A single lysine on a helix of the target, a bacterial DUF5678 domain-containing protein, draws salt bridges from three antibody side chains at once. The binder is an antibody Fv with a heavy chain (HC) and a light chain (LC). Nothing here has been measured: the structures are computed, and every statement about binding is inferred from them.

Target: MKSVRMAKDPNHACFTKHLQKLVKTHGGKWVVIAGGSLIGVASEGELKKLTALARKRHPKDIPLIAPIPRKEDVECIL

Starting antibody: VH: DVQLKQSGSSLVQPSQSLSVTCTVSGFSLTEYFVHWVRQSPGKGLEWLGVILTGGFTDYNAAFISRLSITKDNSKSQVFFKMNSLQARDTAIYYCARADFDDDDTEIFDYWGQGTSVTVSS VL: DIQVTQTPSSLSASLGGKVTITCKTSQDIYNKVAWYQHKPGKGPRLLIHYTSNLQPGIPSRFSGSGSGRDYSFSISNLEPEDIATYYCLQDYTYETFGGGTKLEIK

A model of the two together, with the target as the first chain:
Amino acid sequence: MKSVRMAKDPNHACFTKHLQKLVKTHGGKWVVIAGGSLIGVASEGELKKLTALARKRHPKDIPLIAPIPRKEDVECIL
Amino acid sequence: DVQLKQSGSSLVQPSQSLSVTCTVSGFSLTEYFVHWVRQSPGKGLEWLGVILTGGFTDYNAAFISRLSITKDNSKSQVFFKMNSLQARDTAIYYCARADFDDDDTEIFDYWGQGTSVTVSS
Amino acid sequence: DIQVTQTPSSLSASLGGKVTITCKTSQDIYNKVAWYQHKPGKGPRLLIHYTSNLQPGIPSRFSGSGSGRDYSFSISNLEPEDIATYYCLQDYTYETFGGGTKLEIK
Repeated sequence: MKSVRMAKDPNHACFTKHLQKLVKTHGGKWVVIAGGSLIGVASEGELKKLTALARKRHPKDIPLIAPIPRKEDVECIL
Repeated sequence: DVQLKQSGSSLVQPSQSLSVTCTVSGFSLTEYFVHWVRQSPGKGLEWLGVILTGGFTDYNAAFISRLSITKDNSKSQVFFKMNSLQARDTAIYYCARADFDDDDTEIFDYWGQGTSVTVSS
Repeated sequence: DIQVTQTPSSLSASLGGKVTITCKTSQDIYNKVAWYQHKPGKGPRLLIHYTSNLQPGIPSRFSGSGSGRDYSFSISNLEPEDIATYYCLQDYTYETFGGGTKLEIK
């Protein structure tokens, strides 16, 4: 574990913090995080618009864009 | 045809809540964001907030403590609720559909007809 | 917070004439300005986005220009249907409307 990287990447920290809830409620979709905040969730086809909004809300940040694992995929891995 | 139809005008007593329903047709709430904007005599147009395709919201900081935007995708309806109204909240409230152009600039291309809200003294 | 100052607050002009409305912003908005027309009893109508891009169906007598913190909107060959209030909107970060310009035809 590299705690320095986790502390310096607030978008990754936000993703990790919300992951269990995102898997439960939005598995198979995508999450967009910017400025250390969860901006929203979208299907792949709607991701471009959500990413554009995230950049508008946080123009100095690079958004984190990640697929949300489905619950069954996480349980299989673990 | 893209259309946004809003519930009718309201007379609201001070400190009470406003509820406005925006019913959309010609597009899906799973594909487009919906924004809320009001027009008041003192301030003109003022952006209030947005509900995103996935149901997440973002609000103007001045209103965040008393504003709630929700939706029902299957009924094609967006619900606007604002609490603790005062005389300065007398305005015409609009819902508007957002799209993004080729420059990833957000535009409000279709608007509802407006809901006139008067807060009695 | 981006502040938007729109001038003038009201205008009176003759049919066939030209008017110009300006918006100044408190910081660079990188051409992310739109112009809306608002008539009583109707929702606002988008005319121009990204400084100068006319929406489909909008006559070319409407125009926009500017950069940085200074943006302009003009209507030439004024017609009676142009009686309205006009608003700029900065769309770089969040949304901030200008105060509006009420146009009358004398």

Numbering runs sequentially along each chain. Antibody residues carry HC or LC, and unprefixed residues belong to the target.

That lysine, K56, pairs with HC E106, LC D91 and LC E95. Its helix also presents K49 and L53 to HC F33 and HC F100, while HC F56 lies against L38, G40 and V41 on a neighboring strand. Each mutant is built on and compared with the parent, the best design at that point.

## Mutant 1: a shorter branch in CDR-H2

HC L52→V is predicted to bind more tightly. The leucine rests on L53, whereas the valine meets L50. Around it, HC F33 also reaches L50, HC Y32 touches K49, and HC T53 hydrogen-bonds to the backbone of V41. The shorter side chain may let the loops settle closer to the target. This mutant becomes the parent.

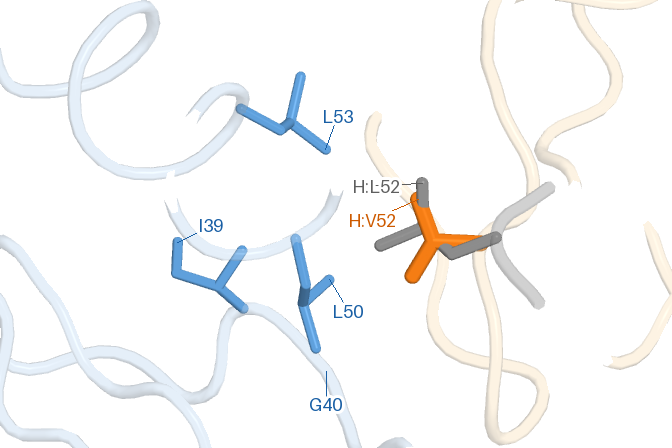
HC L52→V beside I39, G40, L50 and L53, with the old side chain in gray, the new one in orange and target residues in blue. Here and below, any dashes link polar atoms that lie close in one sampled model; the text counts only contacts that most of the models share.

## Mutant 2: an amide in CDR-H1

HC Y32→N is predicted to be neutral. The tyrosine's packing against K49 gives way to a hydrogen bond with the same lysine, apparently an even trade. The parent is retained.

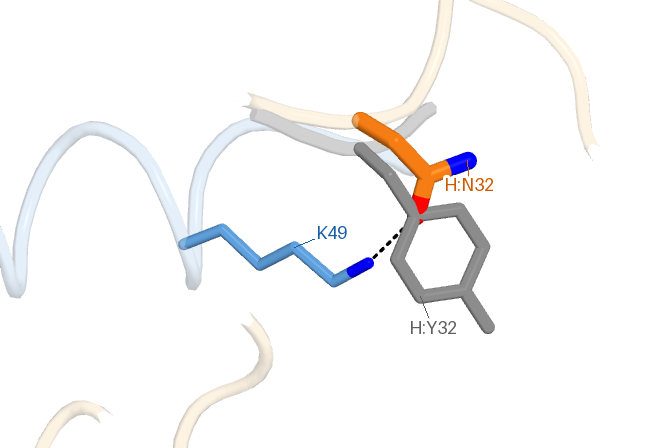
HC Y32→N next to K49.

## Mutant 3: removing a charge in CDR-H3

With HC E106→Q, predicted binding is about the same. Glutamine lies against K56 but cannot keep the salt bridge. LC E95 also loses its bridge to K56, and HC E31 its backbone hydrogen bond to K49. LC D91 gains a backbone hydrogen bond with K56, which may partly compensate. The mutation is not kept.

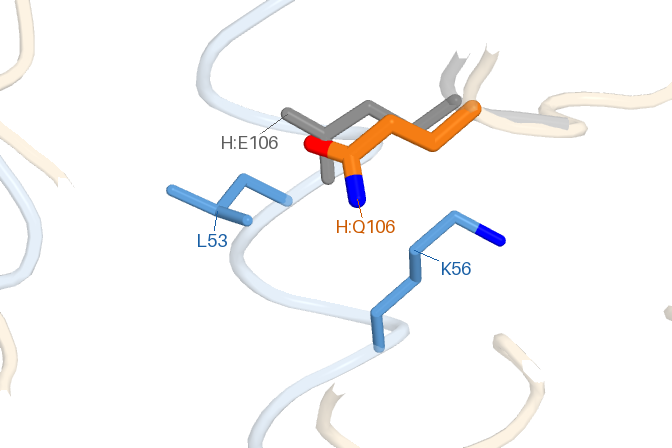
HC E106→Q with L53 and K56.

## Mutant 4: a ring in place of glycine

HC G54→Y is predicted to bind much more weakly. The glycine in CDR-H2 makes a backbone-to-backbone hydrogen bond with V41. Tyrosine instead contacts H26, K29, V41 and A42 and hydrogen-bonds to S43. Elsewhere, HC T53 meets E46 and HC Y32 leaves K49. The added contacts do not explain the decline, though a bulky ring could disturb the loop's fit against the strand. The parent stands.

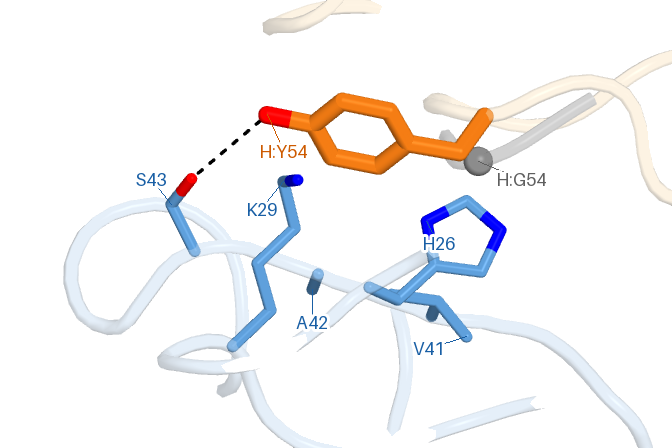
HC G54→Y among H26, K29, V41, A42 and S43.

## Mutant 5: both ends of the site

Predicted binding is stronger for HC G54→E/LC T93→Y. The glutamate gives up glycine's backbone bond but lies against V41 and K29, forming a salt bridge with the lysine. In CDR-L3, threonine's hydrogen bond to the K56 backbone is replaced by a ring resting on R57 and P59.

HC Y32 loses its packing on K49, and HC T53 its bond to V41. Both new side chains suit their surroundings, but this mutant cannot divide the credit between them. Both pass into the new parent.

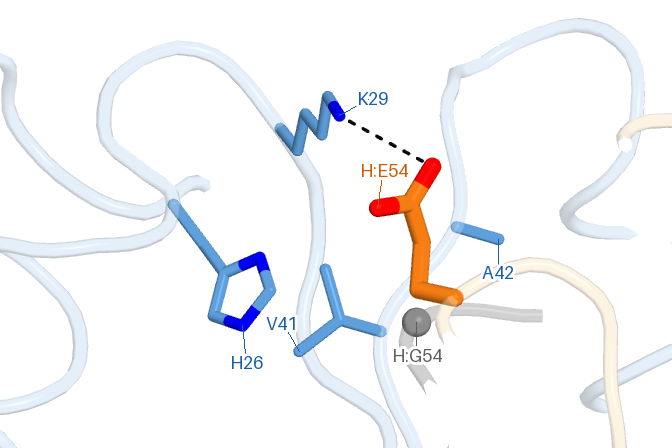
HC G54→E with H26, K29, V41 and A42.

## Mutant 6: neighbors in CDR-H1

HC Y32→E/HC F33→L is predicted to be strongly deleterious. The glutamate forms a salt bridge with K49, which the tyrosine only grazes, but HC D99 loses its own bridge to that lysine. Leucine merely brushes L53, where phenylalanine covers K49, L50 and L53. The lost packing is a plausible cause, although neither mutation is tested alone. Both are dropped.

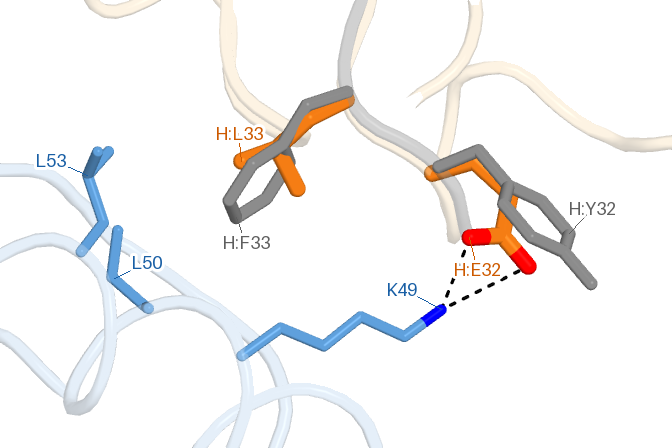
HC Y32→E/HC F33→L facing K49, L50 and L53.

## Mutant 7: arginine at the strand

HC F56→R makes predicted binding far weaker. In the parent, this CDR-H2 ring lies across H26, L38, G40 and V41. The mutant yields no reliable model of the complex, so its contacts are unknown. A flexible, charged side chain is probably a poor match for this largely nonpolar patch, and phenylalanine stays.

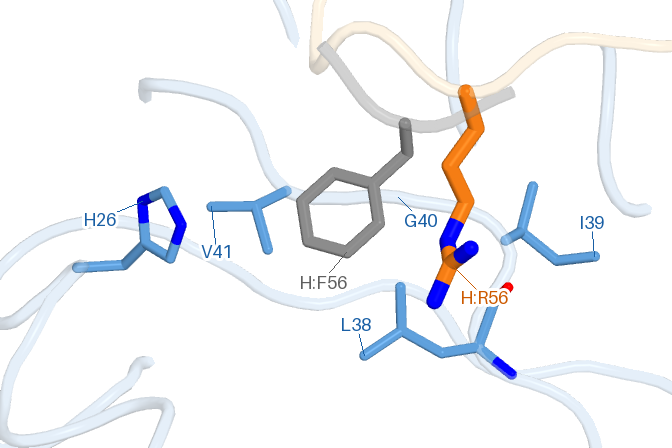
HC F56→R by H26, L38, I39, G40 and V41.

## Mutant 8: serine in CDR-L3

LC Y93→S is predicted to bind more weakly. Serine only skims K56 and P59, giving up the ring's contact with R57 and P59. Arginine and proline both offer good surfaces for an aromatic ring, which suggests that the tyrosine contributes to mutant 5's gain. It remains in the parent.

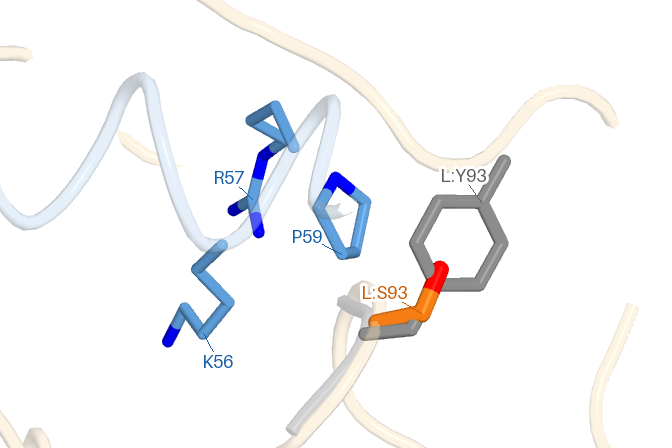
LC Y93→S near K56, R57 and P59.

## Mutant 9: removing a hydroxyl

The prediction for LC Y93→F is neutral. Phenylalanine sits on R57 and P59 just as tyrosine does. Read alongside the serine mutant, this points to the ring as the useful part and the hydroxyl as dispensable. The parent keeps tyrosine.

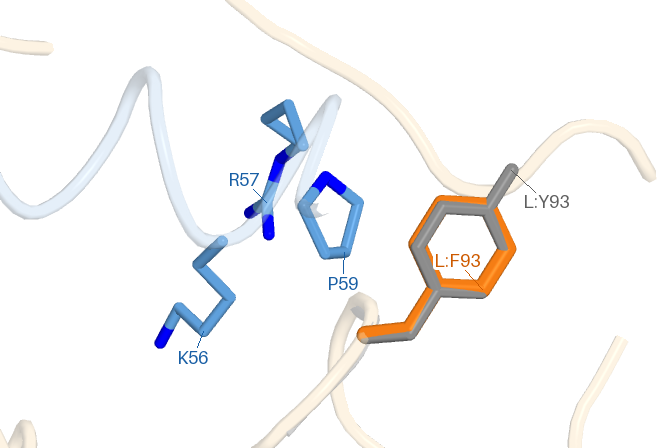
LC Y93→F near K56, R57 and P59.

## Mutant 10: two aliphatic side chains

HC E54→I/HC F100→L is predicted to bind much more weakly, and is set aside. Isoleucine cannot replace the salt bridge to K29, and leucine offers less surface than the CDR-H3 ring that spans K49, A52 and L53. No dependable placement emerges for the mutant, and either change could be responsible.

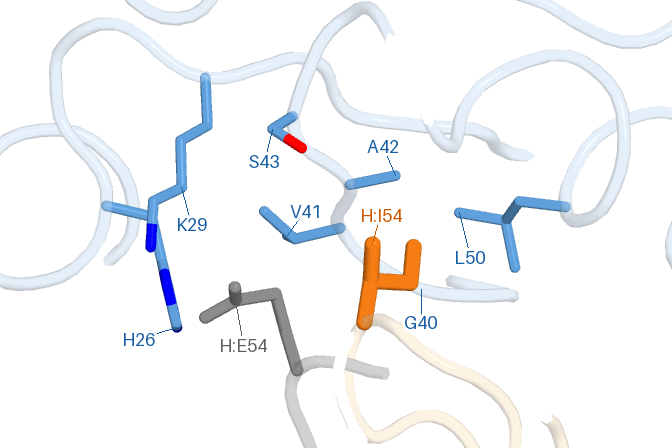
HC E54→I, laid onto the parent's pose, with H26, K29, G40, V41, A42, S43 and L50.

## Mutant 11: two glycines in CDR-L3

For LC Y92→G/LC Y94→G, predicted binding is far weaker. The pair removes the rings that contact P59 and R57, respectively, and two glycines may also loosen the loop. The complex cannot be modelled with confidence, and the parent is unchanged.

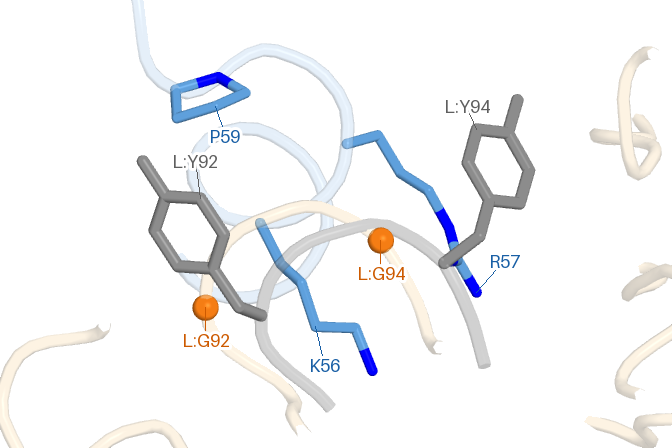
LC Y92→G/LC Y94→G with K56, R57 and P59.

## Mutant 12: alanine in CDR-L3

LC Y94→A on its own is predicted to be strongly deleterious. Alanine makes a backbone-to-backbone hydrogen bond with K56 but abandons the packing on R57. Distant contacts shift too: HC E31 leaves E46 and K49, HC V50 meets L53, and HC D104 pairs with K48. The tyrosine, which is retained, may therefore help set the orientation of the whole antibody.

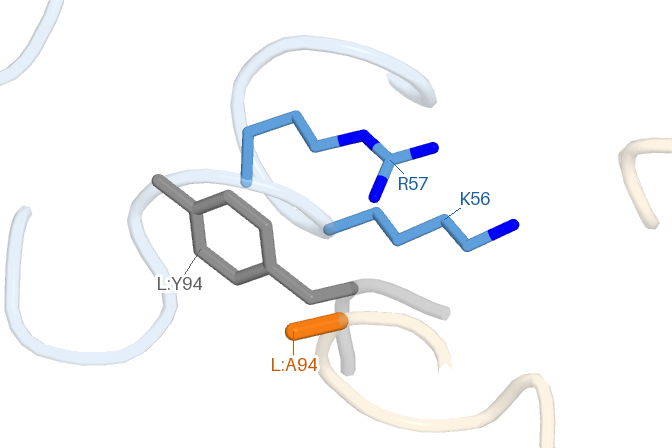
LC Y94→A with K56 and R57, the parent laid onto the mutant's pose.

## Mutant 13: one ring from each chain

HC F33→Q/LC Y93→A is predicted to bind much more weakly and is discarded. It puts a polar amide where a ring covers K49, L50 and L53, and strips the other ring from R57 and P59. No trustworthy pose results. Since shrinking LC Y93 is already unfavorable in mutant 8, the glutamine's share is uncertain.

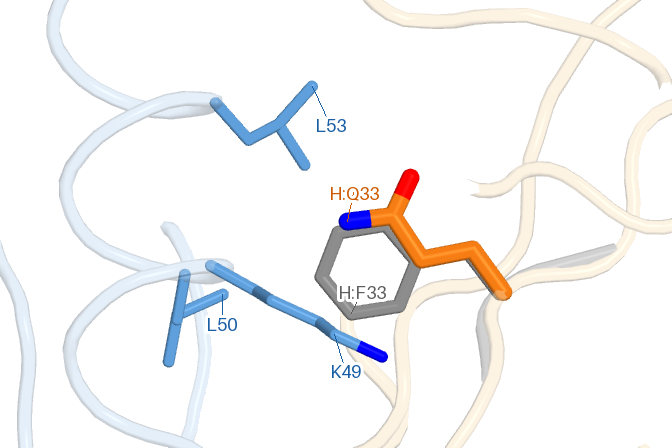
HC F33→Q, laid onto the parent's pose, with K49, L50 and L53.

## Mutant 14: two glutamates

Predicted binding falls sharply with HC F33→E/HC D99→E. One mutation lengthens the CDR-H3 acid that pairs with K49, and the other places a charge against L50 and L53. Burying a carboxylate beside leucines is usually costly, but with two changes and no convincing model, that remains an inference. Neither is kept.

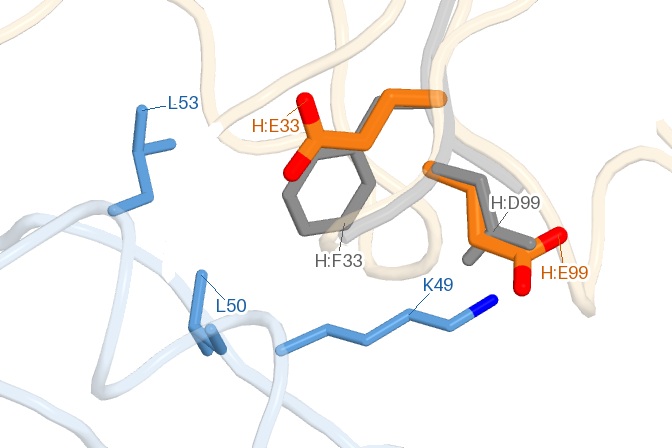
HC F33→E/HC D99→E, laid onto the parent's pose, with K49, L50 and L53.

## Mutant 15: a smaller residue in CDR-L3

LC Y92→S is predicted to be beneficial. The tyrosine's contact with P59 disappears, and serine makes only glancing contact with K56. Across the interface, HC T53 regains its hydrogen bond to the V41 backbone and meets E46. Local contacts do not account for the gain, though removing the ring may let the antibody seat better. This mutant is the new parent.

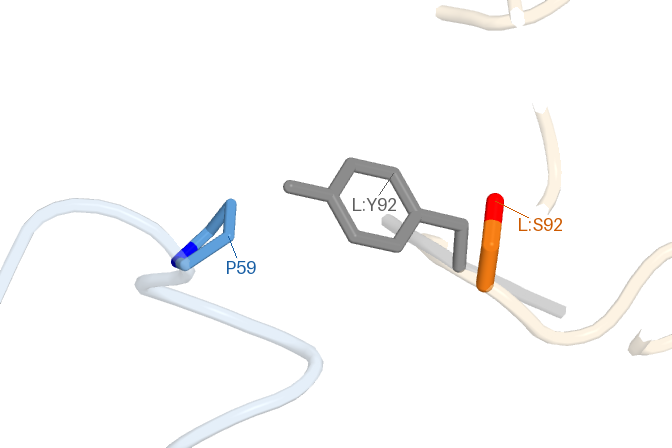
LC Y92→S beside P59.

## Mutant 16: isoleucine and methionine

HC F56→I/HC E106→M is predicted to bind far more weakly. Isoleucine keeps L38 and G40 but trades V41 for I39, while methionine loses the salt bridge and scarcely reaches K56. HC T53 leaves E46, and LC Y93 comes away from R57 and P59. Mutant 3 tolerates an uncharged HC 106, which casts suspicion on the isoleucine without clearing the methionine. Both are rejected.

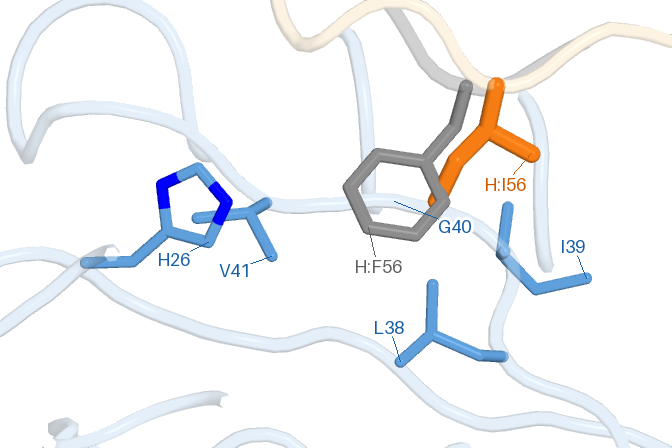
HC F56→I with H26, L38, I39, G40 and V41.

## Mutant 17: phenylalanine in CDR-H1

HC Y32→F leaves predicted binding essentially unchanged. Either ring only grazes K49, so the hydroxyl seems to have little to do at the interface. The parent is retained.

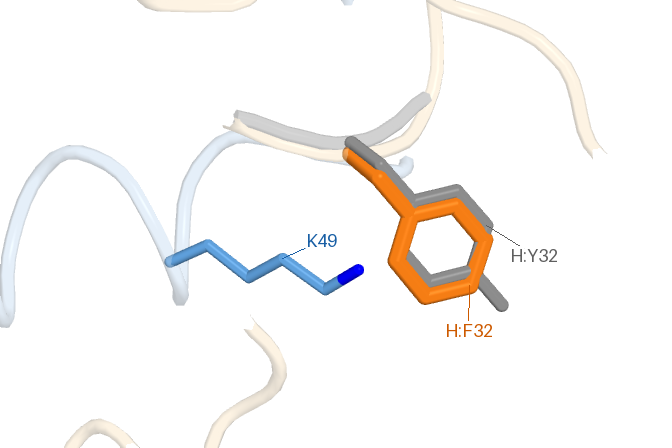
HC Y32→F next to K49.

## What the predictions favor

The best design is mutant 15, carrying HC L52→V/HC G54→E/LC Y92→S/LC T93→Y. Its interface is modelled with confidence, and it is predicted to bind much more tightly than the starting antibody.

Final antibody: VH: DVQLKQSGSSLVQPSQSLSVTCTVSGFSLTEYFVHWVRQSPGKGLEWLGVIVTEGFTDYNAAFISRLSITKDNSKSQVFFKMNSLQARDTAIYYCARADFDDDDTEIFDYWGQGTSVTVSS VL: DIQVTQTPSSLSASLGGKVTITCKTSQDIYNKVAWYQHKPGKGPRLLIHYTSNLQPGIPSRFSGSGSGRDYSFSISNLEPEDIATYYCLQDSYYETFGGGTKLEIK

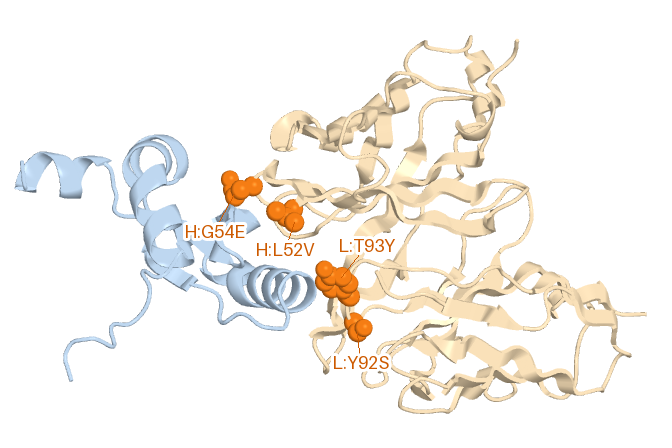
The final complex, with the target in pale blue, the antibody in pale orange and side chains that differ from the start as orange spheres.

The predictions favor aromatic rings at HC 56 against the strand, LC 94 against R57, and LC 93 against R57 and P59, where tyrosine or phenylalanine serves. HC F33 and HC F100 on the helix also look worth keeping, although they are changed only in double mutants.

Acids complement the target's basic residues: HC E54 pairs with K29, HC D58 and LC E95 with R57, and HC E106, LC D91 and LC E95 with K56. Not every charge is essential, since HC 106 accepts glutamine. HC 32 likewise tolerates asparagine or phenylalanine.

Smaller side chains are preferred at two positions, valine at HC 52 and serine at LC 92. The changes to avoid are tyrosine at HC 54, arginine at HC 56, and small residues at LC 93 or LC 94.